# Fitting a minibinder to a transglutaminase-like protein

A tyrosine on one of the target's strands offers a binder both an aromatic ring to lean against and a backbone to hydrogen-bond with. It belongs to a transglutaminase-like domain-containing protein from Methanospirillum, paired here with a helical minibinder of 78 residues. All structures and binding changes below are computed, and none has been checked by measurement.

Target sequence: MIVRYKKPYIMSGNTFYSSLLQEWTKGLLKKESLISVFTHIRDIPYAIVPDWNESEDIIRRMITENKGWCGPKHQLLSWMLEQLGFMTRYRYIPFRWQDQPIDYPESITILFPELPSSVHLCLEVFLTGEWKLIDATWDPLLKRAGFPVNTWDGVSDTIPAVCKITHEPNLTQISHDNQEVRITFVRRFNAWLESIREEEKV

Starting binder: MPSERALRRFKRRVKRFLRRYLPRLRRRRGGGRLSRSELFSRALQAAMDRFHRHIPFAAFDFFQSDYIILQAIREVLR

Backbone model:
């Protein structure tokens, strides 16, 4: 039996977030509010920003700097859906970047032999007696490069942002070399995503 | 950047939690056995909920905390 509980959110009682929710849902019925919140969060350009790991409020930075990744995106989505009266829970998916059906440039694929596995965060929401998978990760300009960008109808499952690990990888020792590879990957990946977006706008 | 000692301490905390939690999953009654893949997935959900629901990733390097949790699960599941 899963016990329902309230999540301690930094966003509760915070006028920045309550005003943002009001702005995104003003004048909308409940179903349209779900879709609006999902879509606004989805549309935040995807970027992994390790420099923010020391910040007090990463979710606020995501909004003010207009970039973010699965963590802050789905933390905000979870809070907003719960403010609208829906139950949510986190869904964690282990994955490897090299296992994704994406045609990465060579500058990225050369890193894969030393790039460790990661965990993706997305969400489930309880709708009409069922838990629905809700993934707002990839922004729309990335669609042409093969990223699974979701358009949510407010009732159905969405497609997970990543293909999960089907076989446990060799999860060996933590090392500084792995850290350097991850930082290099992040820098190159973010730059590549921006290049996709620039080409899409032409 | 967290020290190697700090990262090893975090991993030990995760493994301690998992060793208390996983026997409950393995002792399912009346059902079929959970595959290793399903045990891994449930362990991941539990560990992530325990260690990241109340603690932002900012306590550790963004990539290190999830990788450490994955390692801890593998080591406990043998």
């Amino acid at each position: 039996m899963i016990v329902r509980y309230k999540k301690p959110y930094i966003m509760s009682g915070n006028t920045f977030y309550s005003s943002l929710l009001q702005e995104w849902t003003k004048g909308l019925l409940k179903k349209e509010s779900l879709i609006s919140v999902f879509t606004h969060i989805r549309d935040i350009p995807y970027a992994i920003v390790p420099d923010w790991n020391e910040s007090e409020d990463i979710i606020r930075r995501m909004i003010t700097e207009n970039k973010g990744w699965c963590g802050p995106k789905h933390q905000l989505l979870s809070w907003m859906l719960e403010q609208l009266g829906f139950m949510t829970r986190y869904r964690y998916i282990p994955f490897r970047w090299q296992d994704q059906p994406i045609d990465y440039p060579e500058s990225i694929t050369i890193l894969f032999p030393e790039l460790p596995s990661s965990v993706h965060l997305c969400l489930e929401v309880f709708l009409t007696g069922e838990w629905k998978l809700i993934d707002a990760t990839w922004d729309p300009l990335l669609k042409r490069a093969g990223f699974p960008v979701n358009t949510w109808d407010g009732v159905s499952d969405t497609i997970p942002a990543v293909c999960k690990i089907t076989h446990e990888p060799n999860l060996t020792q933590i090392s500084h070399d792995n850290q350097e590879v991850r930082i290099t990957f992040v820098r190159r990946f973010n730059a590549w995503l921006e290049s996709i977006r620039e080409e899409e706008k032409v | 950047m967290p020290s190697e000692r700090a990262l090893r301490r975090f991993k030990r905390r995760v493994k301690r939690f998992l060793r208390r939690y996983l026997p409950r999953l393995r002792r399912r009654r009346g059902g079929g056995r959970l595959s290793r893949s399903e045990l891994f997935s449930r362990a991941l959900q539990a560990a992530m909920d325990r260690f990241h629901r109340h603690i932002p990733f900012a306590a550790f390097d963004f990539f290190q905390s999830d990788y450490i949790i994955l390692q801890a699960i593998r080591e406990v599941l043998r």

At the start, the binder's second helix lies against target Y92, P94 and V119, while its third reaches W69, P116 and R182. Each mutant is built on the current lead, the best design so far. Mutations arrive in threes, so no single one can claim an outcome.

## H52→M/F63→W/Y67→F

The predictions suggest that H52→M/F63→W/Y67→F leaves affinity for the target higher. On the third helix, F67 sheds the tyrosine hydroxyl but still rests against target P116 and I174. W63 gives up the phenylalanine's packing with target R182 and V186, and position 52 has no lasting contact either way. The binder shifts, letting its D49 hydrogen-bond to target Y92 and its D66 meet target S118, so the benefit may be indirect. This mutant becomes the current lead.

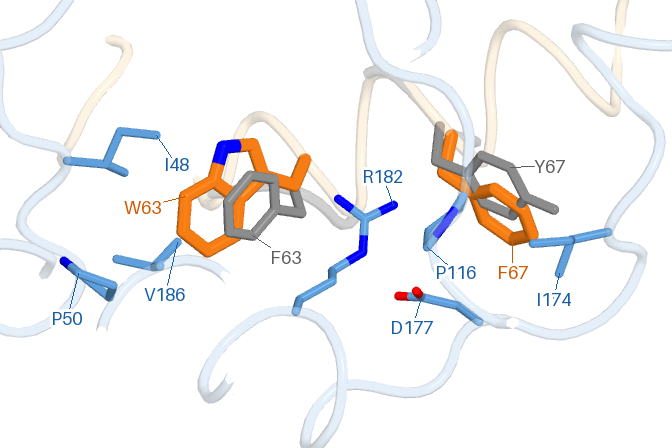
Y67→F and F63→W, with old side chains gray, new ones orange, and target residues including P116, I174 and R182 blue. Dashes in these pictures mark polar contacts in a single prediction; the discussion ignores those that don't recur across predictions.

## F10→W/R36→Y/S41→D

Within the binder, F10→W/R36→Y/S41→D hardly alters predicted affinity. On the second helix, D41 forms salt bridges with target R91 and K164, while Y36 trades the salt bridge to target E168 for packing against E168 and P169. The gain and loss may cancel. On the first helix, position 10 moves from target I2 to V3. The lead is unchanged.

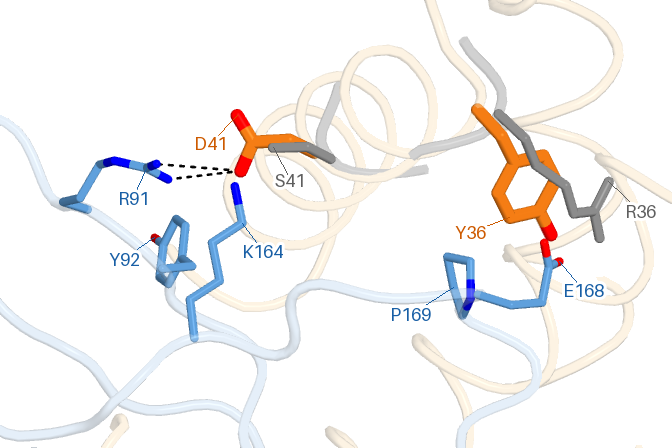
S41→D and R36→Y beside target R91, K164, E168 and P169.

## R36→Q/A58→R/F62→A

Given R36→Q/A58→R/F62→A, the binder is expected to bind much as before. Q36 loses the salt bridge to target E168, and positions 58 and 62 both leave target W69. The long R58 side chain reaches from its loop to the backbone of target N53, perhaps compensating. These mutations are not kept.

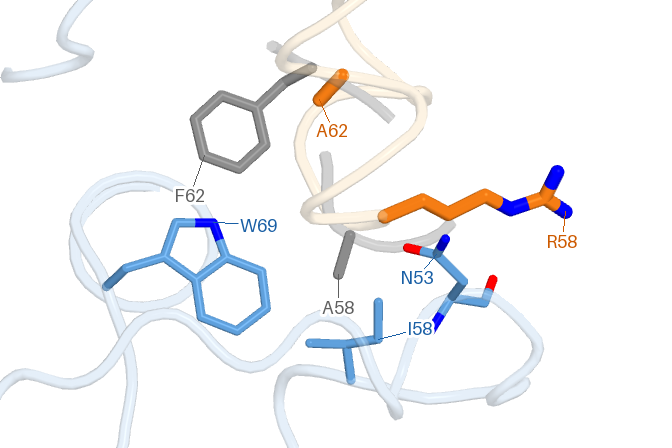
A58→R and F62→A with target N53, I58 and W69.

## P2→R/L44→Y/F67→L

Carrying P2→R/L44→Y/F67→L, the binder is predicted to bind worse than the current lead. The smaller L67 keeps target I174 but loses P116, and Y44 on the second helix exchanges target V119 for Y92. Position 2 stays unengaged. As the pose moves, binder D66 and L70 lose contacts along target S117 to V119, a loosening that may explain the drop.

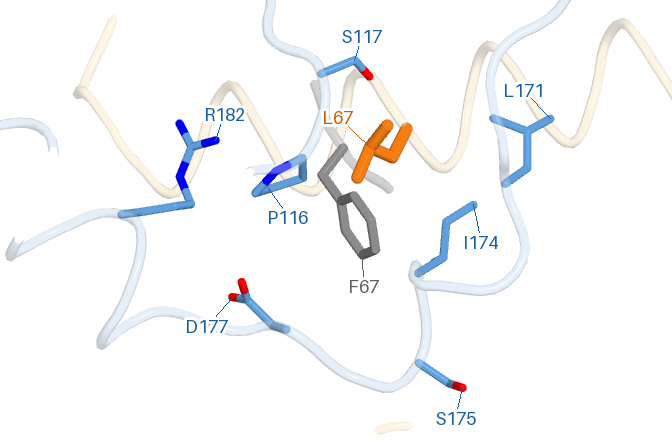
F67→L near target P116, S117 and I174.

## Q45→M/F67→W/L70→F

Q45→M/F67→W/L70→F on the binder sends computed binding far down. Methionine still touches target Y92 but cannot replace glutamine's hydrogen bond to its backbone. W67 loses target P116, although neighboring F70 adds target L171. With both leucine and tryptophan missing that proline, phenylalanine looks the better fit at 67.

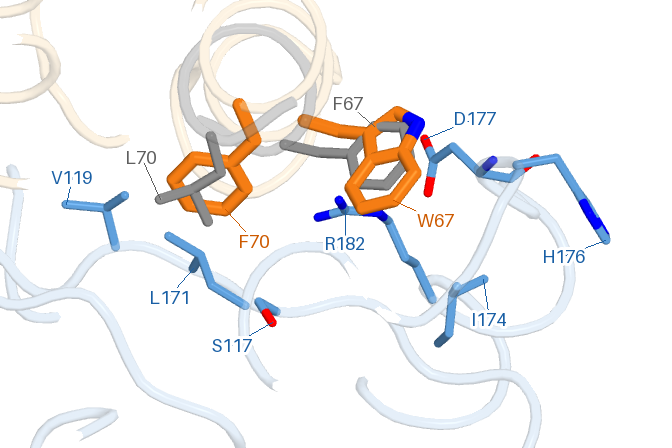
F67→W and L70→F among target S117, V119, L171 and I174.

## A6→L/L7→M/R74→L

It would seem that A6→L/L7→M/R74→L leaves predicted affinity much lower. In the lead, A6 on the first helix has no stable target contact, L7 touches target I2, and R74 on the third helix grazes target E168. The mutant cannot be placed reliably, so contacts cannot explain the loss.

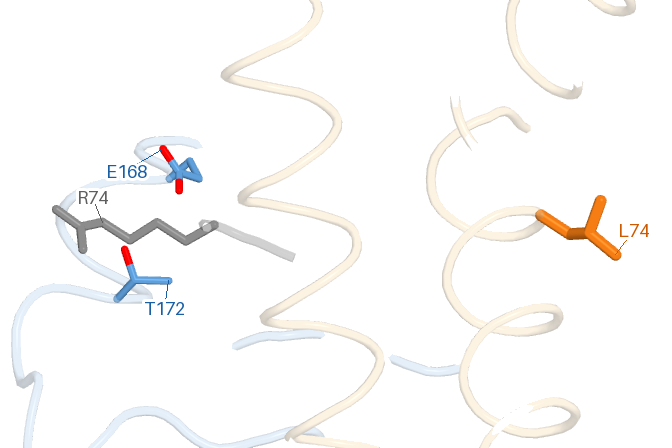
R74→L near target E168 and T172, with the mutant laid onto the earlier pose.

## I55→L/W63→D/Q71→L

The I55→L/W63→D/Q71→L change makes little difference to modelled affinity. In a shifted pose, loop residue 55 leaves target Y5, and L71 packs against target T172 where glutamine made a hydrogen bond. Previously unengaged position 63 now touches target M1 and hydrogen-bonds to the backbone of target I2, possibly offsetting those losses. The lead stays.

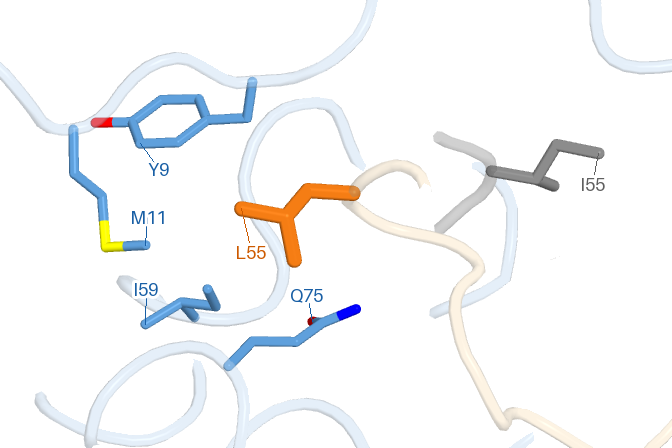
I55→L near target Y9 and Q75, with the old binder laid onto the new pose.

## F10→E/R13→Y/F60→W

With F10→E/R13→Y/F60→W, the binder is expected to bind less readily. Binder F10 and F60 had covered a hydrophobic patch around target I2. Charged E10 leaves it, and bulkier W60 on the third helix only brushes target N53 and R182. Position 13 remains out of contact. New packing by binder M52 against target Y90 and Y92 apparently cannot make up the difference.

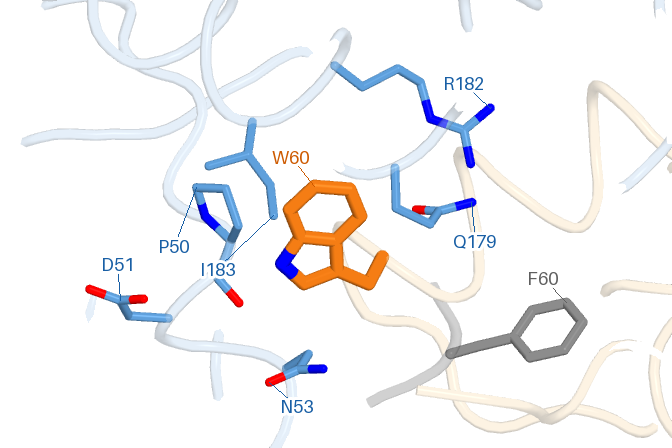
F60→W near target N53 and R182, with the old binder laid onto the new pose.

## Q45→W/A58→H/S65→W

Carrying Q45→W/A58→H/S65→W, the binder is predicted to bind far worse than the current lead. W45 stays against target Y92 but hydrogen-bonds to the Y90 backbone instead. H58 moves from target W69 to N53 and I58, and W65 loses serine's faint touch on target I2. The added bulk may push the binder into a poorer position.

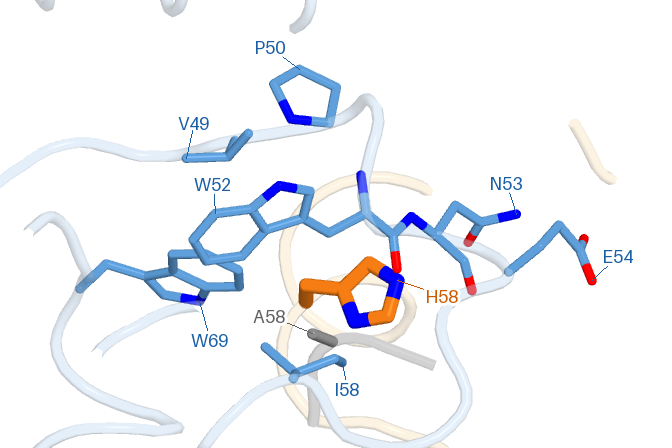
A58→H with target N53, I58 and W69.

## I55→V/A59→R/Q64→T

I55→V/A59→R/Q64→T on the binder leaves computed binding about flat. On the third helix, T64 hydrogen-bonds to target D177 and R182 in place of Q179, plausibly an even trade of polar partners. V55 loses target Y5, and R59, like the alanine before it, only skims target N53. Nothing is carried forward.

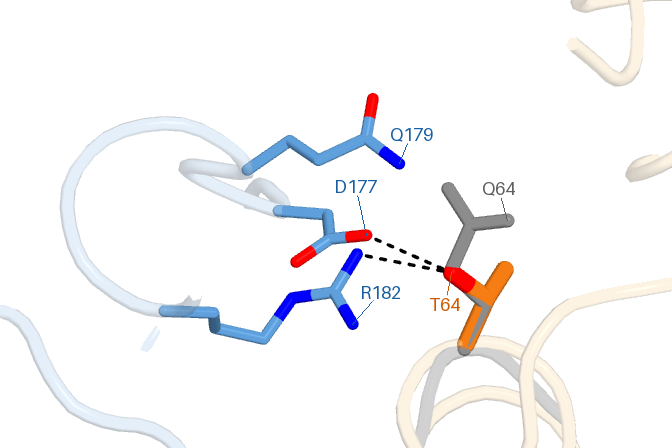
Q64→T with target D177, Q179 and R182.

## R36→L/H54→L/D66→E

R36→L/H54→L/D66→E appears to leave predicted affinity lower. L36 cannot form the salt bridge with target E168, and L54 in the loop loses a faint contact with target P8. E66 keeps aspartate's contacts with target S118 and V119. Its extra length may contribute to the shifted pose, in which binder D49 and Q71 lose their hydrogen bonds.

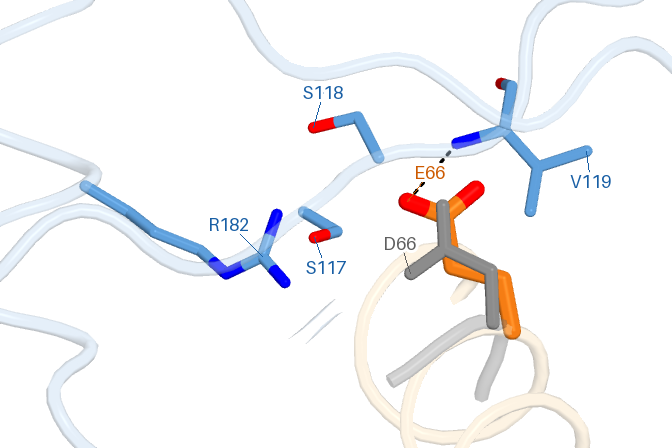
D66→E beside target S117, S118 and V119.

## S37→E/S41→D/R74→E

Within the binder, S37→E/S41→D/R74→E increases predicted affinity. Where serine only grazed target K164, D41 makes a salt bridge with target R91. Position 74 moves from the edge of target E168 onto L171, while position 37 still just skims target T166. Charge pairing may help, though S41→D brought no net gain in different company earlier. This mutant becomes the current lead.

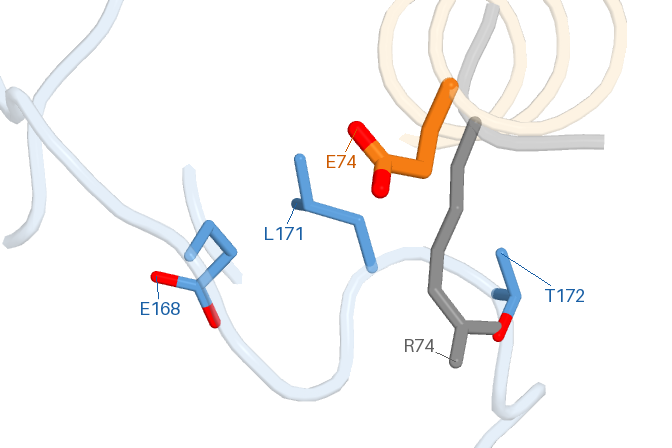
R74→E near target E168, L171 and T172.

## R53→Y/D66→L/E74→D

Given R53→Y/D66→L/E74→D, the binder is expected to bind far less readily. L66 still packs against target S118 and V119 but loses the backbone hydrogen bond. D74 leaves target L171 and sits near the similarly charged E168, while Y53 in the loop loses a slight touch on target Q75. One possible cause is that branched, nonpolar leucine fits poorly beside the target's backbone.

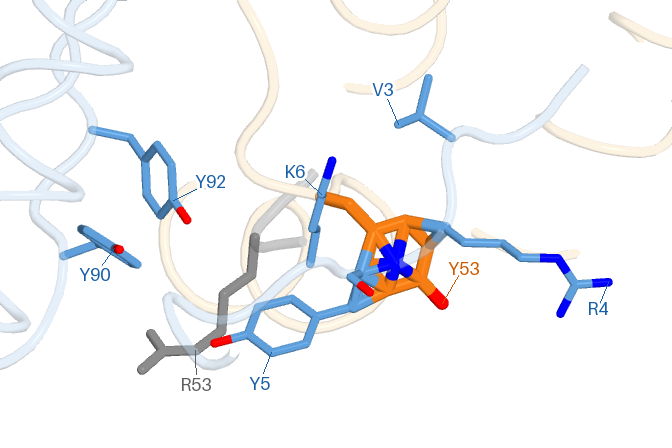
R53→Y with target Y5, Y90 and Y92.

## M1→Y/Q45→K/A58→L

Carrying M1→Y/Q45→K/A58→L, the binder is modelled to bind like the current lead. Y1 switches from target Q179 to I183, and L58 from target N53 and W69 to L121. K45 keeps its packing against target Y92 without the hydrogen bond, and binder D41 loses its salt bridge. New hydrophobic contacts may balance these polar losses. The lead holds.

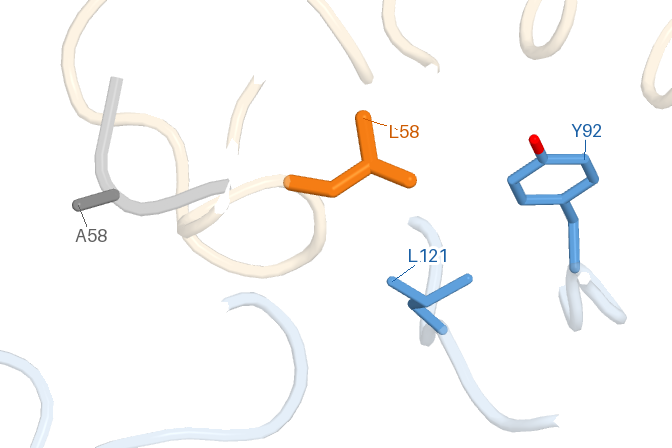
A58→L near target Y92 and L121, with the old binder laid onto the new pose.

## M1→A/H54→F/D66→G

M1→A/H54→F/D66→G on the binder sends computed binding up. Where histidine had no lasting partner, F54 lays its ring against target Y5, K6 and P8. A1 largely releases target Q179, and G66 gives up aspartate's packing and its hydrogen bond to target V119, so that bond appears dispensable. Glycine may give the binder room to settle: its F57 now makes a backbone hydrogen bond with target W69, and its F60 reaches target P50 and Q179. These mutations are kept.

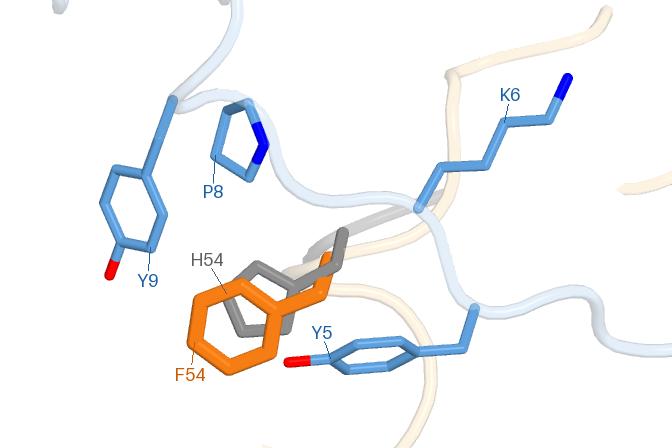
H54→F with target Y5, K6, P8 and Y9.

## The resulting design

That last mutant is the best overall, predicted to bind far better than the start. It carries M1→A/S37→E/S41→D/H52→M/H54→F/F63→W/D66→G/Y67→F/R74→E, and its interface is modelled with confidence.

Final binder: APSERALRRFKRRVKRFLRRYLPRLRRRRGGGRLSREELFDRALQAAMDRFMRFIPFAAFDFWQSGFIILQAIEEVLR

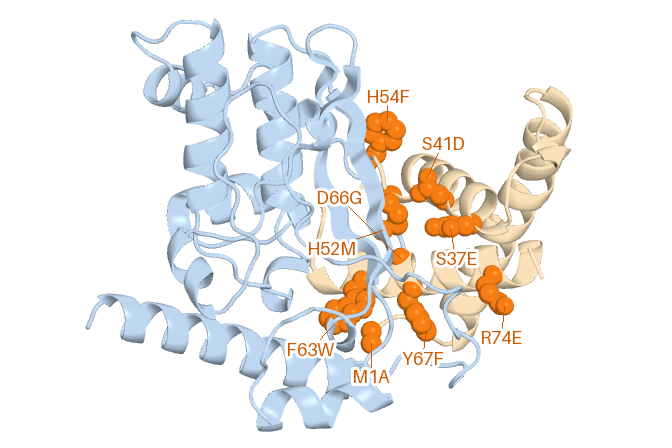
The final complex, with the target pale blue, the binder pale orange, and side chains that differ from the start as orange spheres.

## What this target wants from a binder

The predictions favor hydrophobic packing edged by complementary charges. Binder L44, M48, F62 and L70 cover the patch formed by target Y92, P94 and V119, with Q45 hydrogen-bonding to the backbone. Binder R36 pairs with target E168, and acidic E37 and D41 with target K164 and R91, respectively.

Aromatic side chains carry much of the rest. Binder F54 lies against target Y5 and P8, F57 against Y90 and L121, F60 against P50 and I183, and F67 against P116. Binder W63, unengaged when introduced, ends up among target W97, L115, R182 and F185. Glycine at nearby binder position 66 may make room for that fit.

The predictions argue against leucine or glutamate at binder position 66, leucine or tryptophan at 67, and methionine or tryptophan at 45. Each was tried alongside other mutations, so these warnings remain inferences.